# Mutating a nanobody against a Puccinia phosphatidylethanolamine-binding protein

The target, phosphatidylethanolamine-binding protein from Puccinia: MQIFRPAMVLAVCLLNPASAKSSHRRRDVCDVQNNDAALDACGMKKAFGGSTVYPELLANFSPKGALYVRYDNVVVGGAQQLAPNRVSAKPSLSMHFIQGPQSMSSKKFAALGIDYQPDGKLTKLFWLQPEMQVDRNTGAMTSTAAPIIPYKPPTPPQGTGTHEYVVLVFEEAGAGLSAFLAQNPHLKALLSGSFNLEDMLAHTQLRNSLVAGSFFKSTHQ

The starting nanobody and first reference, numbered sequentially along the chain: AVQLQASGGGFVQPGGSLRLSCAASGFTVDDYGMGWFRQAPGKEREFVSAILPGADFTYYADSVKGRFTISRDNSKNTVYLQMNSLRAEDTATYYCAAANTLSLRRPEEVDYWGQGTQVTVSS

The predicted pose of the binder on its target:
Amino acid sequence: MQIFRPAMVLAVCLLNPASAKSSHRRRDVCDVQNNDAALDACGMKKAFGGSTVYPELLANFSPKGALYVRYDNVVVGGAQQLAPNRVSAKPSLSMHFIQGPQSMSSKKFAALGIDYQPDGKLTKLFWLQPEMQVDRNTGAMTSTAAPIIPYKPPTPPQGTGTHEYVVLVFEEAGAGLSAFLAQNPHLKALLSGSFNLEDMLAHTQLRNSLVAGSFFKSTHQ
Amino acid sequence: AVQLQASGGGFVQPGGSLRLSCAASGFTVDDYGMGWFRQAPGKEREFVSAILPGADFTYYADSVKGRFTISRDNSKNTVYLQMNSLRAEDTATYYCAAANTLSLRRPEEVDYWGQGTQVTVSS
């Protein structure tokens, strides 16, 4: 834990832990009226209630935006069963913020793709894209940075059951996630294998930076 | 070619029920935000109901909440609108719609429109 803090802790602590913990009147996204992004985020949060990863990650999920994960003509709305050949190419991402596009115009984001196999409670990354920016007009998410983990097409092995493929978006702080991992090579190595999701979020301090998420299911074909 | 075929309209007395169907071809209904809109003569097309892709979460205009139910049958690639306790003000042409979004609530978001089916509620 403490190894992860020296360079980023001032920025991360100022932006993530203290601000999130000081908000005593936490509004449920489903209580926000007349806001299209809030309605979509509410629908996604309710869809996560049926997921197996929900108790480990999303029990206290309070989205700040609606994440749109698109594979060609598919919009990921949560809980869909998608065959591997429909998710073989990297998706496009867009996001609409509940507080409006100007609230995030200068921020950078990381997209995290999680392959969750509930049968063994195994967690692996299938994608990690740092330094994403959100277009204030379209919501499109793009990055010129190299991915930390290039997109690995969801290909659940035979006999491993149904996997949940979760895409999460986190706000980056300070020098960003790439610099943090360069200074913490044991954490970078952990992300290349199987890990416990709660431990990963604690060690990287990403839990309080979570902005939005979506998921789908896939099984060996 | 994407097509949406709405059907099931007709004449019904106040308090009656109708079920509208929207059969899709050229795409899978579970991949898109799906919804129903309606247009009465001399009025603008208005939102009635939406269902999210993948999930069974639904949204309704205030004027129809508790009376109308949207649903999806993926095996038939069809979306339905069950309309109960119909009123004279429900008289309109009903259009099903699809869009590459989560909750389809605004006519300007629609990528594909069905041709519409007439619902007339009168004694």

Every structure and outcome here is a computed prediction, not a laboratory measurement.

## T to F at position 101

Would T to F at position 101, in CDR3, disrupt binding? Yes, predicted binding falls sharply. The binder's T101 only grazes target D40, Y68, R70 and V75, yet with phenylalanine the nanobody cannot be placed reliably. A rigid aromatic ring may be hard to accommodate here.

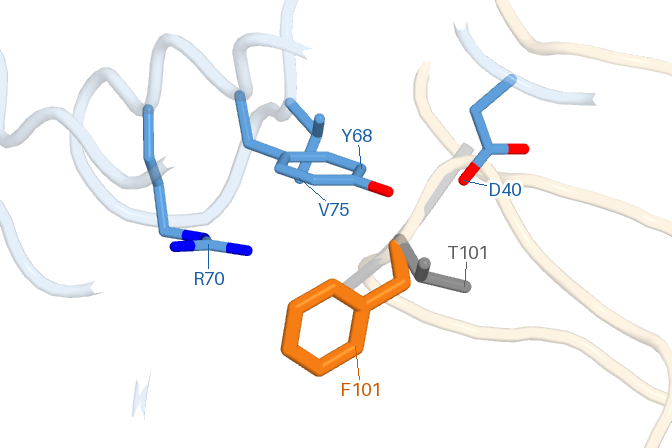
T to F at position 101, with the old side chain gray, the new one orange, and target D40, Y68, R70 and V75 blue. The close-ups each come from a single predicted structure, whose polar contacts are dashed; the text goes by what most predictions agree on, which may be fewer bonds.

## Y to K at position 32 and N to Y at position 100

Weaker or stronger: the binder with Y to K at position 32 and N to Y at position 100? Stronger, as modelled, and this mutant becomes the reference. In CDR1, Y32 rests against target N73, whereas K32 hydrogen-bonds to its backbone. In CDR3, N100 hydrogen-bonds to target R70 and touches V75; the larger Y100 lies against R70, N73 and V75 and hydrogen-bonds to N73. Engaging N73 more fully may help, but neither mutation can be credited alone.

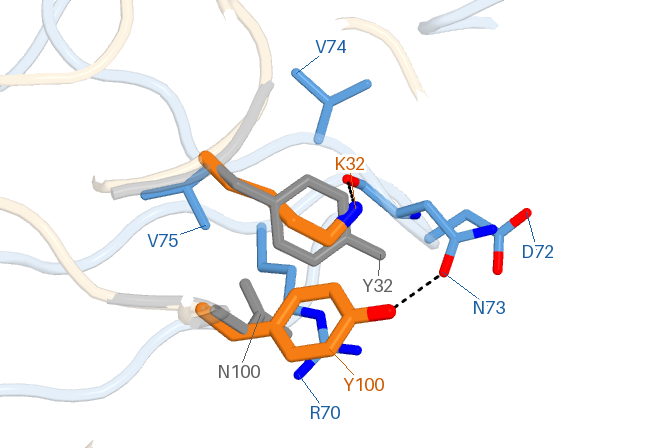
Y to K at position 32 and N to Y at position 100, near target R70, N73 and V75.

## D to E at position 31

I only have budget for mutants that improve binding. Does D to E at position 31 qualify? It doesn't; predicted binding goes down. Either acid in this CDR1 position touches target V74, shares a backbone hydrogen bond with V75 and forms a salt bridge with R86. Elsewhere, binder Y100 trades packing against target R70 for a backbone hydrogen bond. These contacts do not explain the decline.

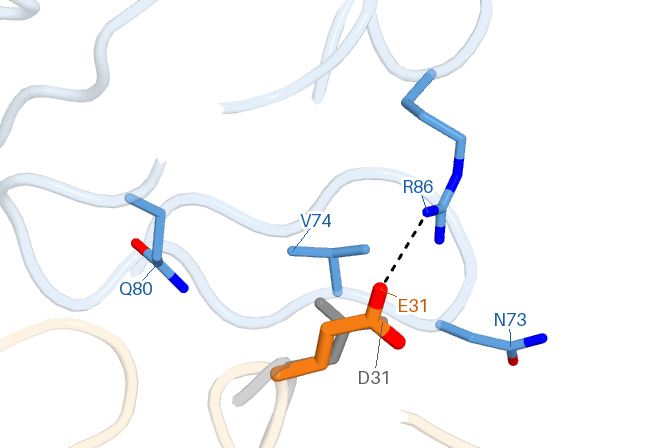
D to E at position 31, near target V74, Q80 and R86.

## T to L at position 101

Is T to L at position 101 a gain-of-affinity mutation? No, it reduces predicted affinity. Threonine brushes target Y68 and V75, and leucine makes similarly faint contact with R70 and V75. Meanwhile, binder Y100 loses its packing against R70 and V75, suggesting that leucine unsettles its neighbour while adding little.

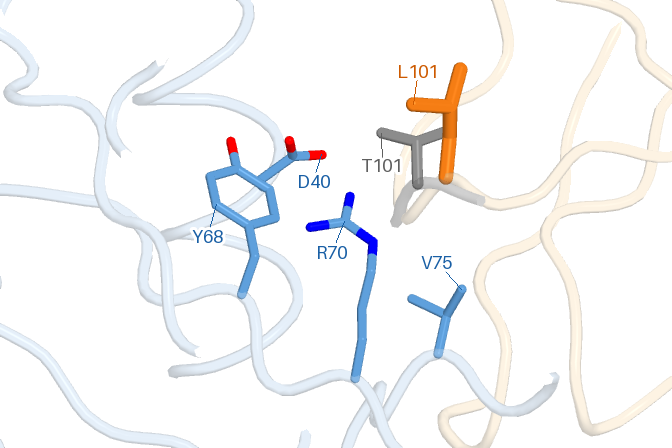
T to L at position 101, near target Y68, R70 and V75.

## D to A at position 31

If the binder differs from the reference only by D to A at position 31, how does its affinity compare? It is predicted to be much lower, and no reliable binding arrangement emerges. Alanine lacks the carboxylate that pairs with target R86, a likely cause.

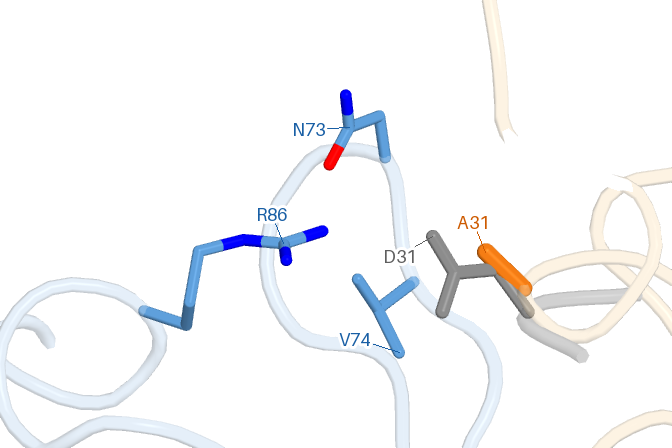
D to A at position 31, near target N73, V74 and R86.

## D to S at position 31

Would D to S at position 31 disrupt binding? Yes, severely, according to the prediction, which leaves the nanobody's placement uncertain. Serine can hydrogen-bond but cannot replace aspartate's salt bridge to target R86, so polarity alone seems insufficient.

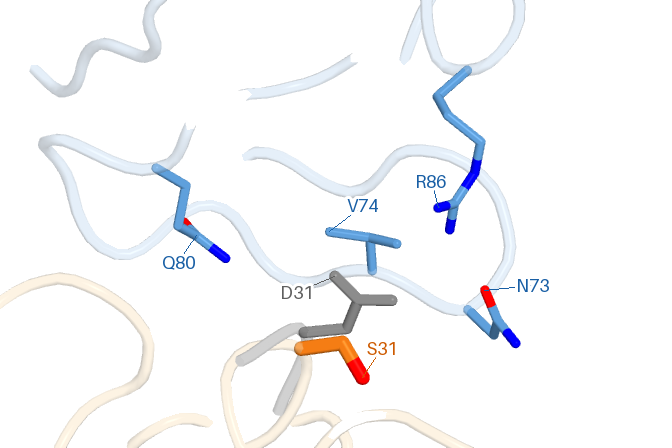
D to S at position 31, near target V74, Q80 and R86.

## L to I at position 102 and R to Q at position 105

Is binding weaker or stronger with L to I at position 102 and R to Q at position 105? Much weaker, as computed, with no dependable model of the complex. In the reference's CDR3, L102 nestles against target D40, Y68 and V75, while R105 leans on target L39. Isoleucine branches closer to the backbone and glutamine removes a positive charge; either or both could be responsible.

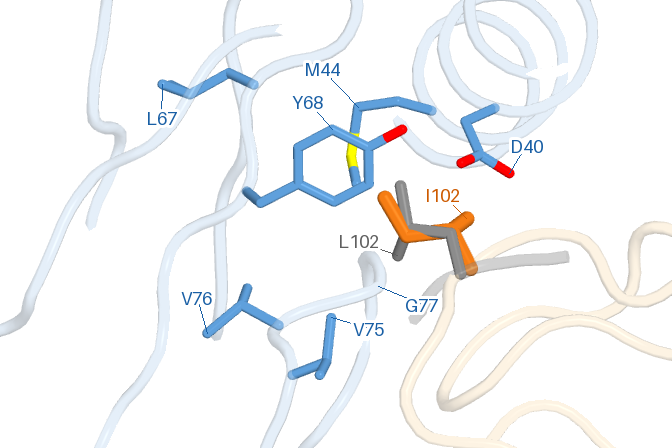
L to I at position 102, near target D40, M44, Y68 and V75.

## S to D at position 103

On a budget reserved for better binders, does S to D at position 103 qualify? It doesn't; predicted binding drops steeply. Binder S103 touches target L39 and hydrogen-bonds to D40 through both backbone and side chain, but the mutant has no trustworthy placement. Aspartate would put a negative charge beside D40, so repulsion is plausible.

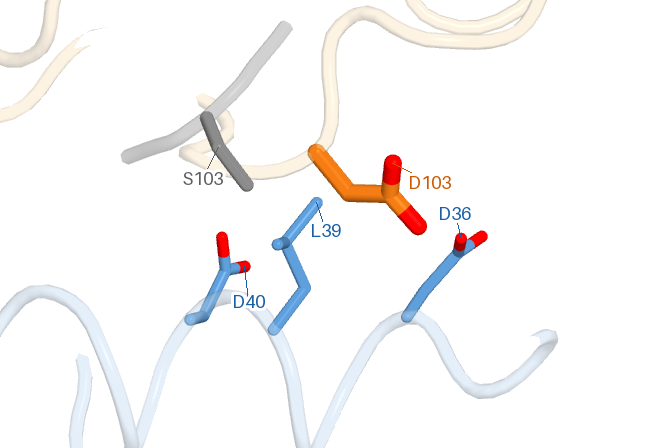
S to D at position 103, overlaid on the reference's pose, near target D36, L39 and D40.

## S to G at position 103

Does S to G at position 103 bring a gain in affinity? Yes, predicted affinity improves, and the mutation joins the reference. Glycine gives up serine's contact with target L39 and its side-chain hydrogen bond to D40, but keeps the backbone bond. Binder R105 now forms a salt bridge with target D40, rests against D36 and hydrogen-bonds to the D36 backbone. Removing a side chain may give the loop the room or flexibility to bring its arginine against this acidic helix.

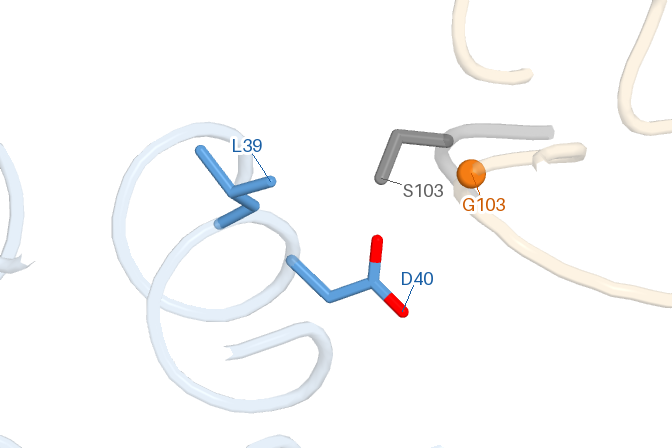
S to G at position 103, near target L39 and D40.

## D to Q at position 30 and D to K at position 31

Imagine the reference with D to Q at position 30 and D to K at position 31. How does affinity compare? It is expected to be far lower, and the mutant's contacts are too uncertain to assign. In the reference, the backbone of binder D30 hydrogen-bonds to target Q80, and D31 pairs with target R86. Lysine could turn that attraction into repulsion, though this mutant cannot separate the two mutations.

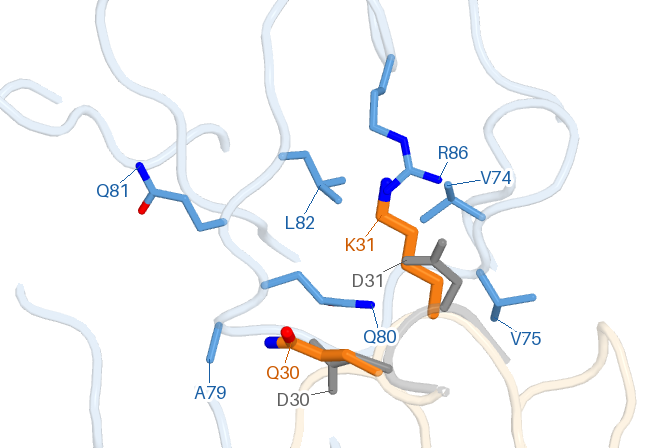
D to Q at position 30 and D to K at position 31, overlaid on the reference's pose, near target V74, Q80 and R86.

## P to T at position 53

Would P to T at position 53, in CDR2, disrupt binding? Yes, modelled binding is much weaker. Both residues sit against target V75, so the contacts offer no explanation. Proline restricts the backbone and may hold the loop in a useful shape.

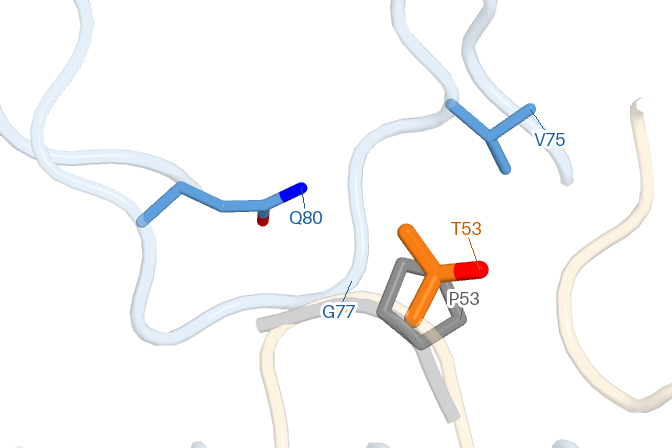
P to T at position 53, near target V75, G77 and Q80.

## L to F at position 52

Weaker or stronger: the binder with L to F at position 52? Stronger in the prediction, making this the new reference. In CDR2, L52 touches target G43, while F52 also reaches D40. Glycine leaves an open patch on the helix that may suit a broad ring.

Nearby, binder P53 gains contact with target G77, binder A55 makes a backbone hydrogen bond with target G78, and binder F57 meets target L39. A closer fit across CDR2 appears to outweigh Y100's lost packing against target R70.

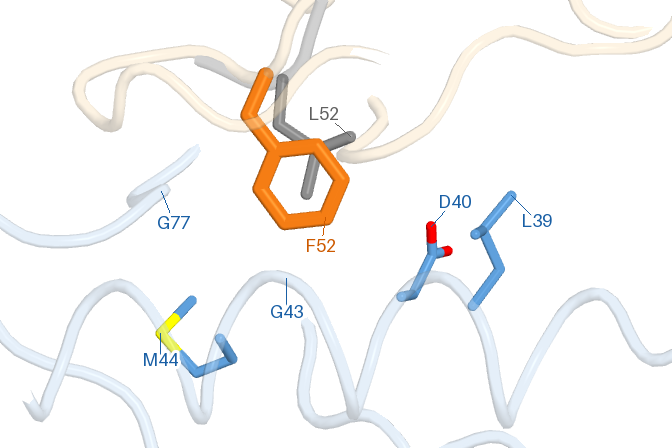
L to F at position 52, near target L39, D40, G43 and G77.

## T to R at position 101

If I can only pay for improvements, does T to R at position 101 qualify? It doesn't; predicted binding is about flat, so threonine stays. Threonine skims target D40, Y68, R70 and V75, and arginine only V75. Binder Y100 swaps its backbone hydrogen bond to target R70 for packing, and both it and binder L102 lose contact with V75. Tolerance of long, flexible arginine suggests that size alone does not explain the phenylalanine and leucine results.

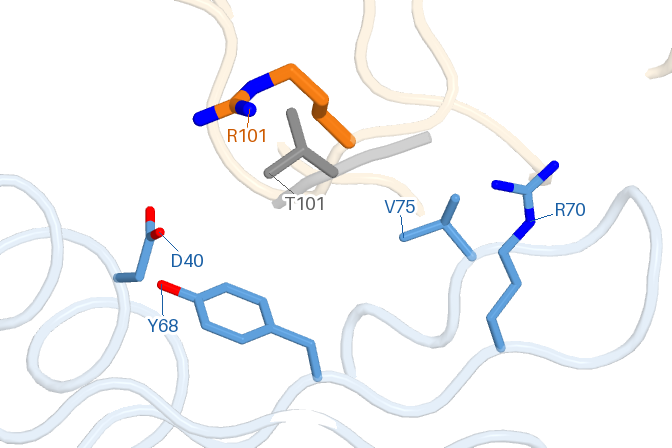
T to R at position 101, near target D40, Y68, R70 and V75.

## G to E at position 103

Is G to E at position 103 a gain-of-affinity mutation? No, it greatly reduces predicted affinity. The backbone hydrogen bond to target D40 disappears, and glutamate presses against target D36, close to the negative charges of both. Binder P53 also loses contact with target G77. As with aspartate here, repulsion is the likely cause.

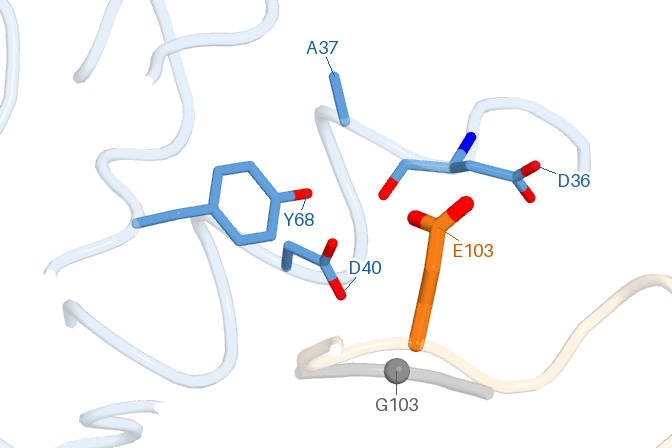
G to E at position 103, near target D36, A37, D40 and Y68.

## What the predictions favor

The best design carries Y to K at position 32, L to F at position 52, N to Y at position 100 and S to G at position 103. It is predicted to bind far better than the start, with a confidently modelled interface.

Its sequence: AVQLQASGGGFVQPGGSLRLSCAASGFTVDDKGMGWFRQAPGKEREFVSAIFPGADFTYYADSVKGRFTISRDNSKNTVYLQMNSLRAEDTATYYCAAAYTLGLRRPEEVDYWGQGTQVTVSS

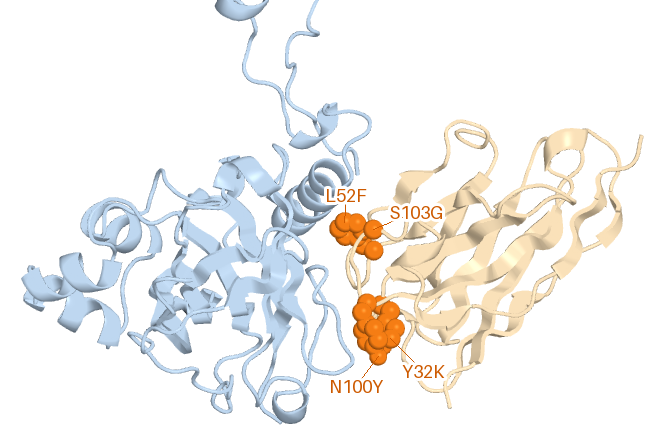
The whole final complex, with the target pale blue, the binder pale orange and side chains that differ from the start as orange spheres.

In CDR1, the predictions favor aspartate at position 31, facing target R86. Alanine and serine fare very poorly there, and even glutamate falls short. Binder K32 and CDR3's Y100 are favored as a pair, both hydrogen-bonding to target N73.

In CDR2, they favor an aromatic ring at position 52 against target D40 and G43, and proline over threonine at position 53. Binder F57 and Y59 cover more of the same helix, though neither is varied here.

In CDR3, binder L102 fits against target D40, M44, Y68 and V75, and the acids D36 and D40 are met by positive charge: binder R105 pairs with both, and R106 with D36. The predictions favor glycine at position 103 and weigh strongly against an acid there. They also discourage phenylalanine or leucine at position 101, despite how lightly that position touches the target.